# Reading a nanobody's interface with a DUF6522 protein

The target is a DUF6522 family protein from Xanthomonadaceae, or possibly one domain of it. Its binding site combines an N-terminal strand, a nearby helix and further strands, offering backbone hydrogen bonds, greasy side chains and charged groups.

Target sequence: MPTSPIEVSAAPIAQGLDLPLERFRELMETRRITTLCERGTGEDSGTYRFTFYYGKARLRVLTDATGRILQLPVE

Starting nanobody, 120 residues: QVQLQESGGGLVQPGGSLRLSCAASGSIMEILDGGWYRQTPGNQRELVATIYGVWPPRYADSLKGRFTISRENAENTVYLQMNSLKPEDTAIYYCKYFQLPADYINLFYWGQGTQVTVSS

A model of the two together, with the target as the first chain:
């Protein structure tokens, strides 16, 4: 796992969940959206997968160690 | 709803001062970490200053000594004090705010920007 938090822009995450950015902030703050971080290994070393859960919806994004979004798959 | 409110921009003469504020409003949100960036037309946003955790503030090298970033936890507000302003400081200034929802991710948000214009 990374030694410090990875800085990721919130705007594309909110867009991927089809949420206004302000609503996304509120849902994150009140823990209505939860997250999971998974570290890449082997050939995927240096990448991280974040899964955002909101009700029945989820969004997975792949980032590098700097938080640059490499792929924004829709689930 | 949580909102970022940037204020304090405007028109000022060279040598003058301005204090920018970035306030978060919301029921449980706390702004302890943030930063200021600025952008001129045709250019990328450039770092001005950041304040993060318990670490000393960081500044762009070209601005050292003229600008001071601070925060007030009781008001959920990050400030940028700008002194000895020069025409080249003219830009839109954007607040960057961090939200740490989990141990491994720190989400960031941009404010809407506030115009600073320094003209003689």
């Amino acid at each position: 796992m990374p030694t410090s938090p990875i800085e990721v822009s919130a705007a594309p995450i909110a867009q991927g969940l089809d949420l206004p950015l302000e609503r996304f902030r509120e849902l994150m703050e009140t823990r209505r959206i939860t997250t999971l971080c998974e570290r890449g290994t082997g050939e995927d070393s240096g990448t991280y997968r974040f899964t955002f859960y909101y009700g029945k919806a989820r969004l997975r994004v792949l980032t590098d160690a700097t938080g640059r979004i490499l792929q924004l798959p829709v689930e | 709803q949580v909102q970022l409110q940037e204020s304090g921009g405007g028109l000022v003469q060279p040598g003058g001062s301005l204090r920018l504020s970035c306030a978060a409003s919301g029921s449980i949100m706390e702004i302890l970490d943030g930063g200021w960036y600025r952008q001129t037309p045709g250019n990328q946003r450039e770092l001005v200053a950041t304040i993060y955790g318990v670490w000393p503030p960081r500044y762009a090298d070209s601005l050292k000594g003229r600008f001071t970033i601070s925060r007030e936890n009781a008001e959920n507000t990050v400030y940028l004090q700008m002194n000895s302003l020069k025409p080249e400081d003219t830009a839109i200034y954007y607040c960057k705010y961090f939200q740490l929802p989990a141990d491994y991710i720190n989400l960031f948000y941009w404010g809407q920007g506030t115009q600073v214009t320094v003209s003689s």

Numbering runs sequentially along each chain, without an antibody scheme. Every structure and binding change here comes from computation, with nothing measured.

Initially the binder reaches the site mainly through its CDR3 loop, which pairs backbone to backbone with target Ile6, Val8 and Ala10. Each design swaps binder residues in the current lead, the best design so far, and is compared with it.

## Design 1: Ile28Ser and Pro101Ile

This design has serine in place of Ile28 (CDR1), which grazes target Glu29, and isoleucine in place of Pro101 (CDR3), which rests on target Met28. As a result, predicted affinity falls sharply. No reliable pose emerges. Proline may brace the loop, but either swap could be responsible.

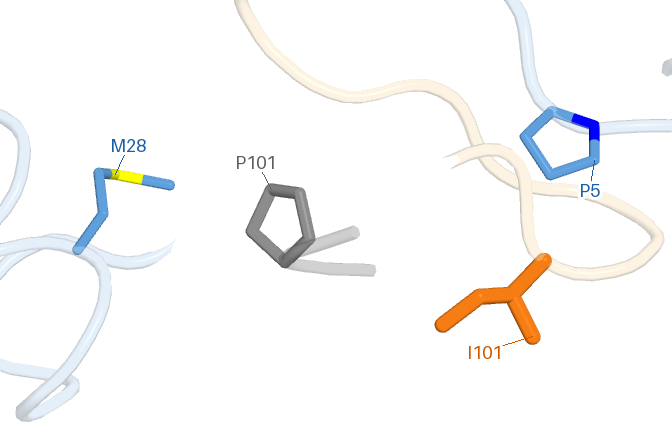
Pro101Ile overlaid on the lead's pose, with the old side chain gray, the new one orange and target Pro5 and Met28 blue. In every panel, a dashed line is a polar contact in that particular model; the text follows the consensus of the predictions, so the two can differ.

## Design 2: Gln99Met and Ile105Val

CDR3 takes methionine in place of Gln99, which brushes target Arg25, Met28 and Glu29, and valine in place of Ile105, which nestles against target Val8, Phe50 and Phe52. With these swaps, modelled binding is much poorer. The binder's placement becomes uncertain. Valine may underfill the greasy patch, and methionine lacks glutamine's polar tip.

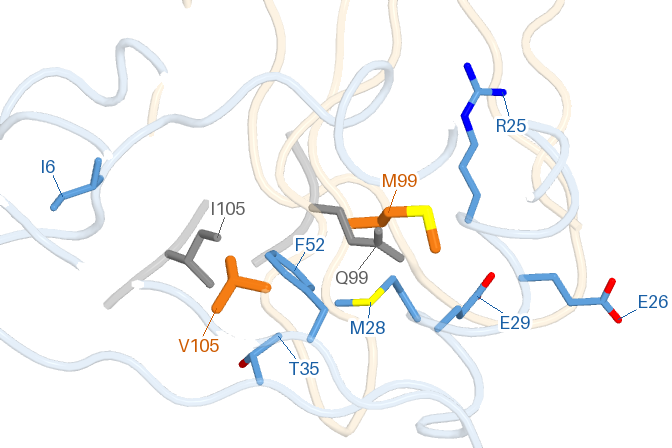
Gln99Met and Ile105Val overlaid on the lead's pose, with target Arg25, Met28, Glu29 and Phe52.

## Design 3: Leu100His

Here histidine stands in place of Leu100, a CDR3 residue without lasting target contact. The swap probably leaves the binder holding more tightly in the model, and this becomes the current lead. His100 also stays clear, but binder Gln99 gains a hydrogen bond to target Arg25's backbone, and binder Tyr104 bonds to target Thr35. The benefit seems indirect, perhaps through loop shape.

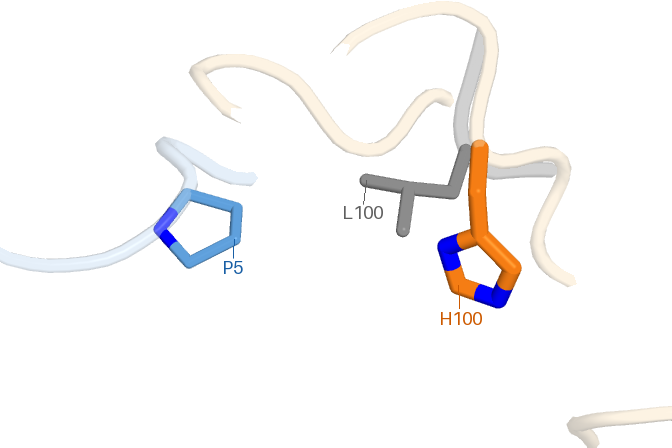
Leu100His near target Pro5.

## Design 4: Asp103Leu and Tyr109Val

CDR3 receives leucine in place of Asp103, which skims target Pro5, and valine in place of Tyr109, which covers target Ala10, Leu21, Phe24 and Arg25. Predicted affinity drops steeply as a result. The model finds no trustworthy pose. Valine probably cannot cover what the ring does, though losing aspartate may also matter.

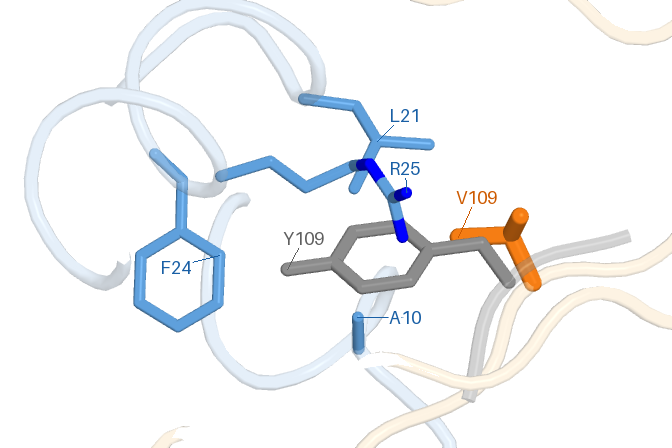
Tyr109Val with target Ala10, Leu21, Phe24 and Arg25.

## Design 5: Leu107Phe

This design puts phenylalanine in place of Leu107, the CDR3 residue tucked among target Val8, Phe24, Met28 and Phe52. If this swap is made, binding is expected to be far poorer. No convincing complex forms. Both residues are hydrophobic, so the pocket probably selects for shape and cannot fit a rigid ring.

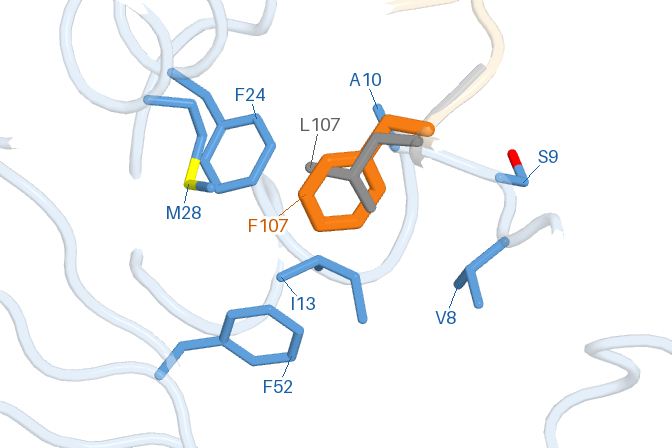
Leu107Phe amid target Val8, Phe24, Met28 and Phe52.

## Design 6: Leu107Asp and Tyr109Met

Now aspartate sits in place of Leu107, in that same pocket, and methionine in place of Tyr109, which lies across target Ala10, Leu21, Phe24 and Arg25. The pair probably leaves the binder holding much less tightly in the model. Its position is unresolved. Burying a charge among greasy residues is costly, and losing the ring may add to the penalty.

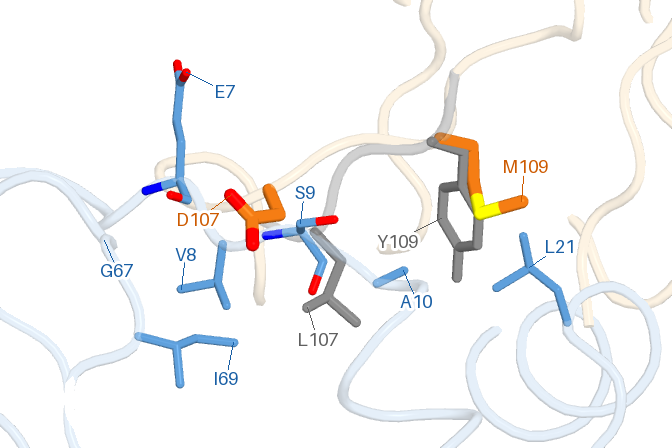
Leu107Asp and Tyr109Met overlaid on the lead's pose, with target Val8, Ala10 and Leu21.

## Design 7: Phe98Tyr

CDR3 takes tyrosine in place of Phe98, which leans on target Glu7. With this swap, predicted affinity holds about steady, and the current lead stays. Tyrosine leans on the same target residue, and its hydroxyl apparently adds little here.

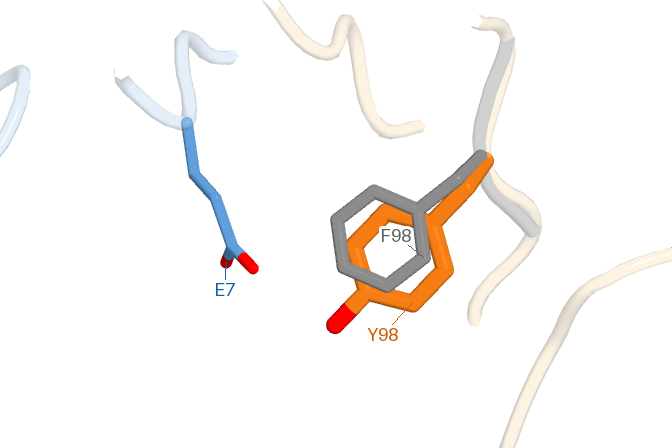
Phe98Tyr beside target Glu7.

## Design 8: Gly26Ala and Ser27Leu

CDR1 has alanine in place of Gly26 and leucine in place of Ser27, which lightly touch target Glu22 and Arg25, respectively. If both swaps are made, modelled binding is comparable, so neither is kept. Ala26 has no lasting contact and Leu27 only grazes target Glu29, suggesting little is gained or lost.

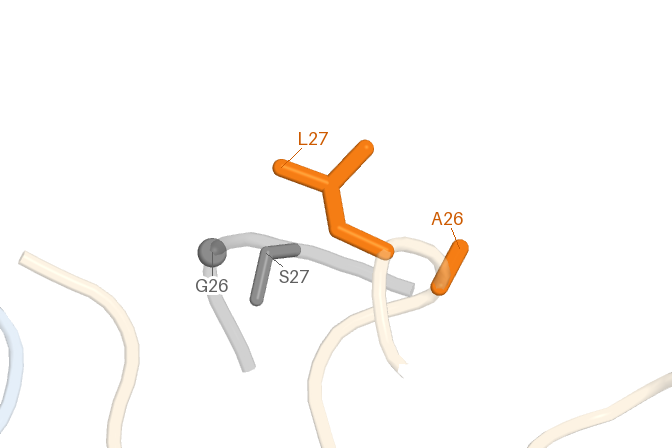
Gly26Ala and Ser27Leu, with the old binder overlaid on the new pose and no target residue close enough to draw.

## Design 9: Asn106Arg and Phe108Ser

This design has arginine in place of Asn106 and serine in place of Phe108. Both old CDR3 residues pair with the target's backbone, the first also touching target Pro5 and Glu7, the second Glu7, Val8 and Ser9. Together the swaps are predicted to leave the binder holding more tightly, making this the current lead. The pairing survives, Ser108 hydrogen-bonds to target Glu7, and Arg106 lies against it. Polar and positive groups plausibly suit that acid, though their contributions are not separated.

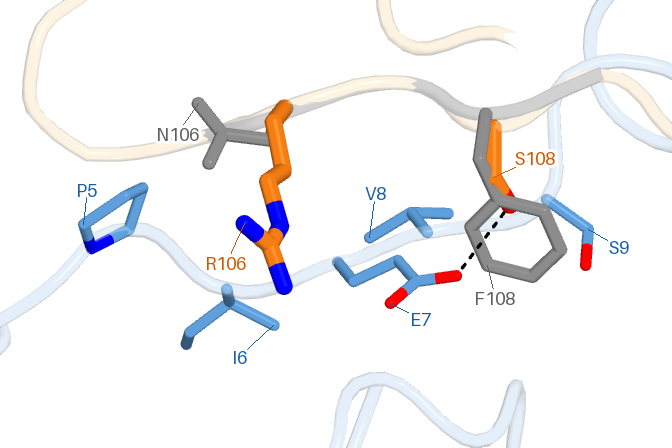
Asn106Arg and Phe108Ser along target Pro5 through Ser9.

## Design 10: Ile31Ser and Gly34Ser

CDR1 takes serine in place of both Ile31 and Gly34, neither in steady contact with the target. As a result, predicted affinity increases, and both join the current lead. The serines stay off the interface, while binder Gly26 gains a backbone hydrogen bond to target Glu22 and binder Glu30 approaches the like-charged target Glu29. CDR1 may have shifted, but the contacts do not clearly explain the gain.

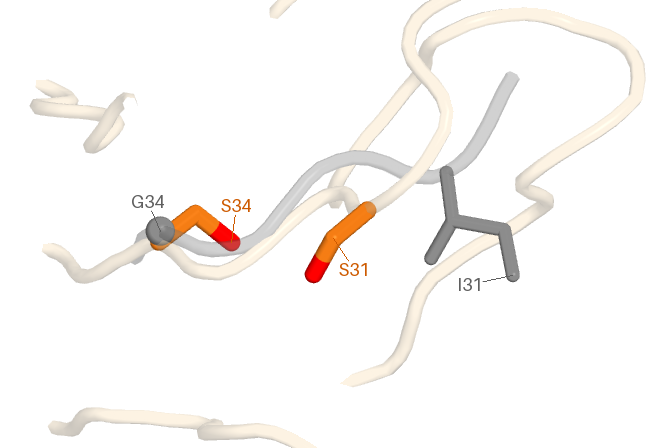
Ile31Ser and Gly34Ser, with no target residue close enough to draw.

## Design 11: Gly26Lys and Tyr97Ser

Here lysine stands in place of Gly26, whose backbone bonds to target Glu22, and serine in place of CDR3's Tyr97, which has no stable contact. With both swaps, binding is expected to be poorer. Ser97 hydrogen-bonds to target Arg25, but Lys26 makes no steady contact and binder Ser27 loses its backbone bond to that arginine. Loosening CDR1 may outweigh the new bond.

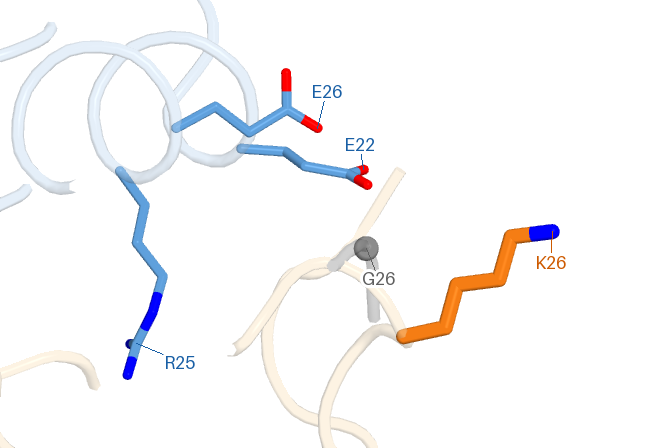
Gly26Lys near target Glu22, Arg25 and Glu26.

## Design 12: Ser108Gly

This design puts glycine in place of Ser108, which hydrogen-bonds to target Glu7 and pairs with target Val8 and Ala10. The swap probably leaves the binder holding less tightly in the model. The pairing persists, but the Glu7 contacts vanish. Farther off, binder Gly26 loses its bond to target Glu22 and binder Glu30 presses against target Glu29. Serine's hydroxyl seems useful, and glycine may also make the strand floppier.

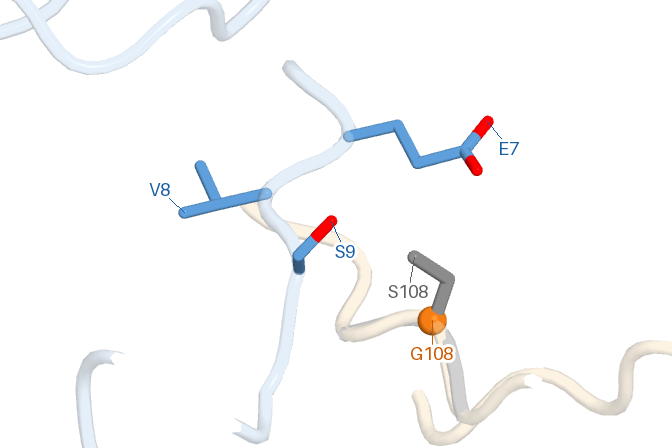
Ser108Gly with target Glu7, Val8 and Ser9.

## Design 13: Tyr97Arg and Phe98Tyr

CDR3 receives arginine in place of Tyr97, which lacks steady contact, and tyrosine in place of Phe98, which rests on target Glu7. As a result, computed affinity rises, and this becomes the current lead. Tyr98 now hydrogen-bonds to target Glu7, while Arg97 has no lasting partner. Binder Gln3 gains a bond to target Arg25, and binder Gly26 loses its bond to target Glu22. Tyrosine alone made little difference in design 7, so it may need Arg97 or the intervening swaps.

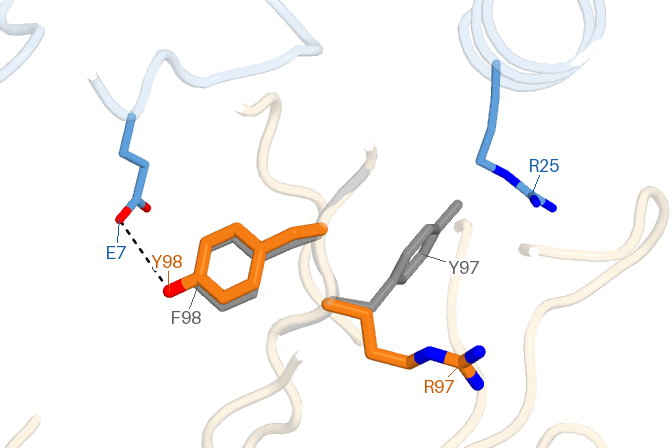
Tyr97Arg and Phe98Tyr with target Glu7 and Arg25.

## Design 14: Met29Phe and Gln99Leu

This design has phenylalanine in place of CDR1's Met29, which lies on target Arg25, and leucine in place of Gln99, which hydrogen-bonds to target Glu29 and Arg25's backbone. If both swaps are made, predicted binding is far poorer. Phe29 keeps the arginine contact, Leu99 meets target Met28 and Glu29, and binder Arg106 gains a salt bridge to target Glu7. Losing glutamine's hydrogen bonds is a plausible cause, though the bulkier ring could contribute.

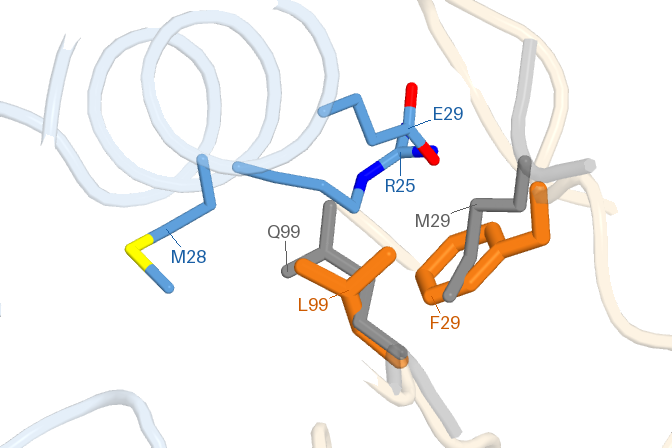
Met29Phe and Gln99Leu with target Arg25, Met28 and Glu29.

## Design 15: Gly26Asp and Ser108Arg

Now aspartate sits in place of Gly26, which brushes target Glu22 and Arg25, and arginine in place of Ser108, a hydrogen-bond partner of target Glu7. The pair is expected to leave the binder holding far less tightly. No dependable pose results. Aspartate may repel the helix's glutamates, or arginine may disturb the strand pairing, although bulky phenylalanine fitted there originally.

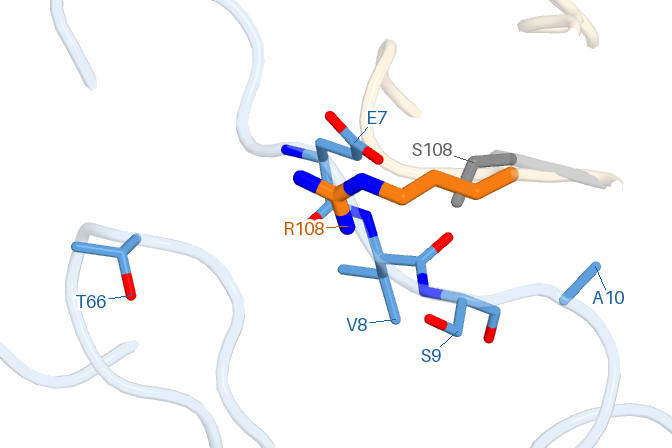
Ser108Arg overlaid on the lead's pose, with target Glu7 through Ala10.

## Design 16: Tyr104Phe and Tyr109Lys

CDR3 takes phenylalanine in place of Tyr104 and lysine in place of Tyr109. Tyr104 touches target Met1, Pro2, Leu36, Cys37 and Phe50 and hydrogen-bonds to Thr35 and Ile6's backbone, while Tyr109 covers target Ala10, Leu21 and Arg25. Predicted affinity plunges as a result. The model cannot place the binder confidently. Phenylalanine drops a hydroxyl, while lysine, perhaps more seriously, trades a ring for positive charge beside target Arg25.

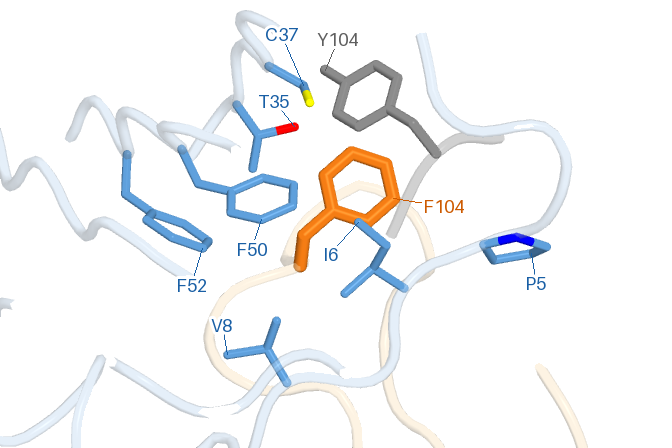
Tyr104Phe overlaid on the lead's pose, with target Thr35, Cys37 and Phe50.

## Design 17: Lys96Tyr and Leu107Asn

Here CDR3 has tyrosine in place of Lys96, which forms a salt bridge with target Glu7, and asparagine in place of Leu107, seated among target Val8, Ala10, Phe24, Met28 and Phe52. With these swaps, modelled binding is much poorer. No credible pose appears. Either removing the charge pair or burying a polar amide could explain it.

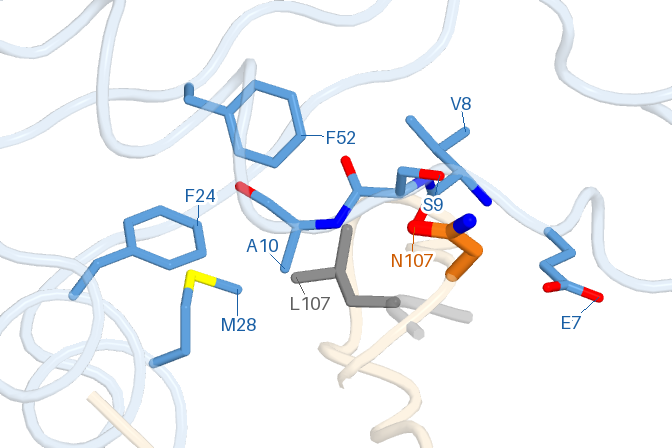
Leu107Asn overlaid on the lead's pose, with target Val8, Phe24, Met28 and Phe52.

## Design 18: Tyr104Ile

This design puts isoleucine in place of Tyr104, which spreads from the target's N-terminus to Thr35, Cys37 and Phe50. The swap probably leaves the binder holding about as tightly in the model, and is not kept. Ile104 retains the backbone bond to target Ile6 and touches target Cys37 and Tyr48. Binder Gln99 gains packing against target Arg25, while binder Ile105 loses target Phe52. Tyrosine's bonds to target Thr35 seem dispensable, which points toward Lys109 as the trouble in design 16.

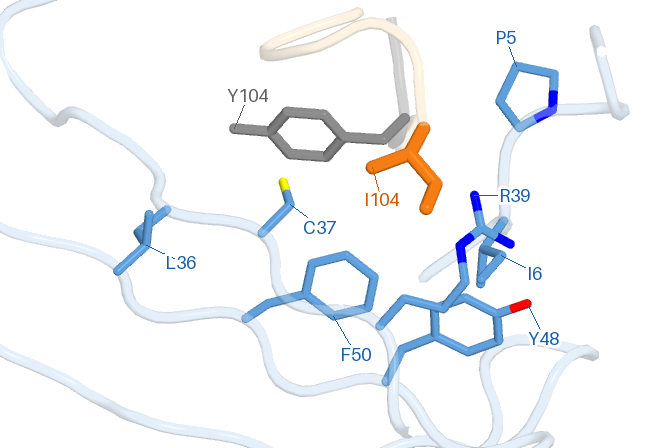
Tyr104Ile with target Ile6, Cys37, Tyr48 and Phe50.

## Design 19: Ser27Asn and Tyr109Val

This design has asparagine in place of Ser27, which hydrogen-bonds to target Glu22 and Arg25, and valine in place of Tyr109, which covers target Ala10, Leu21 and Arg25. As a result, predicted affinity decreases greatly. Val109 no longer reaches target Ala10, Asn27 lacks steady contact, and binder Gln3 and Ser25 lose their hold on the helix. Binder Gln99 gains packing against target Arg25, but the helix grip apparently weakens through either or both swaps.

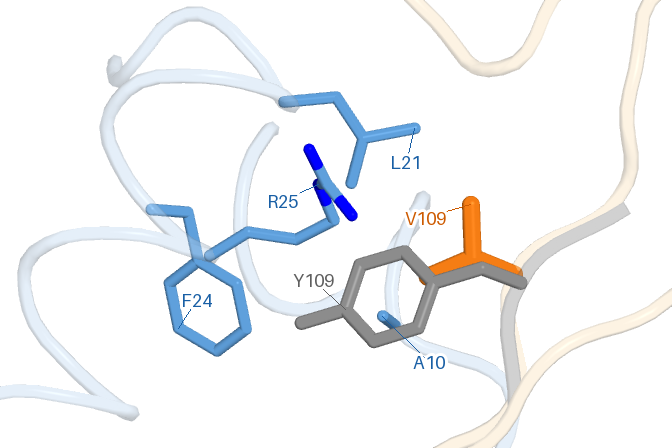
Tyr109Val beside target Ala10, Leu21, Phe24 and Arg25.

## The final design

Design 13 is best overall, with a confidently modelled interface and far better predicted binding than the start. It carries Ser31, Ser34, Arg97, Tyr98, His100, Arg106 and Ser108.

Final sequence: QVQLQESGGGLVQPGGSLRLSCAASGSIMESLDSGWYRQTPGNQRELVATIYGVWPPRYADSLKGRFTISRENAENTVYLQMNSLKPEDTAIYYCKRYQHPADYIRLSYWGQGTQVTVSS

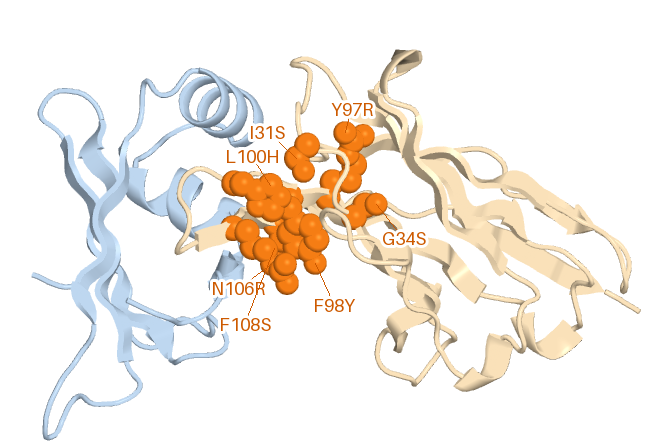
The final complex, with the target pale blue, the binder pale orange and side chains that differ from the start as orange spheres.

## What this target wants

The predictions favor a CDR3 whose positions 104, 106 and 108 pair with the target's N-terminal strand, while Ile105 and Leu107 fill the neighboring hydrophobic surface. Leucine at binder position 107 has the clearest support, since phenylalanine alone is very damaging. Position 104 accepts tyrosine or isoleucine.

Around target Glu7, the model prefers positive or hydrogen-bonding partners, together supplied by binder Lys96, Tyr98, Arg106 and Ser108. Along the helix, it favors binder Tyr109's broad ring, Gln99's polar tip and Pro101 against target Met28, supported by hydrogen bonds from Gln3, Ser25 and Ser27. The evidence for these is less direct, although every design replacing Tyr109, Gln99 or Pro101, always alongside another swap, fares far worse.

The predictions argue against aromatic, polar or charged residues at binder position 107, glycine at 108, greasy residues at 99 and giving up the ring at 109.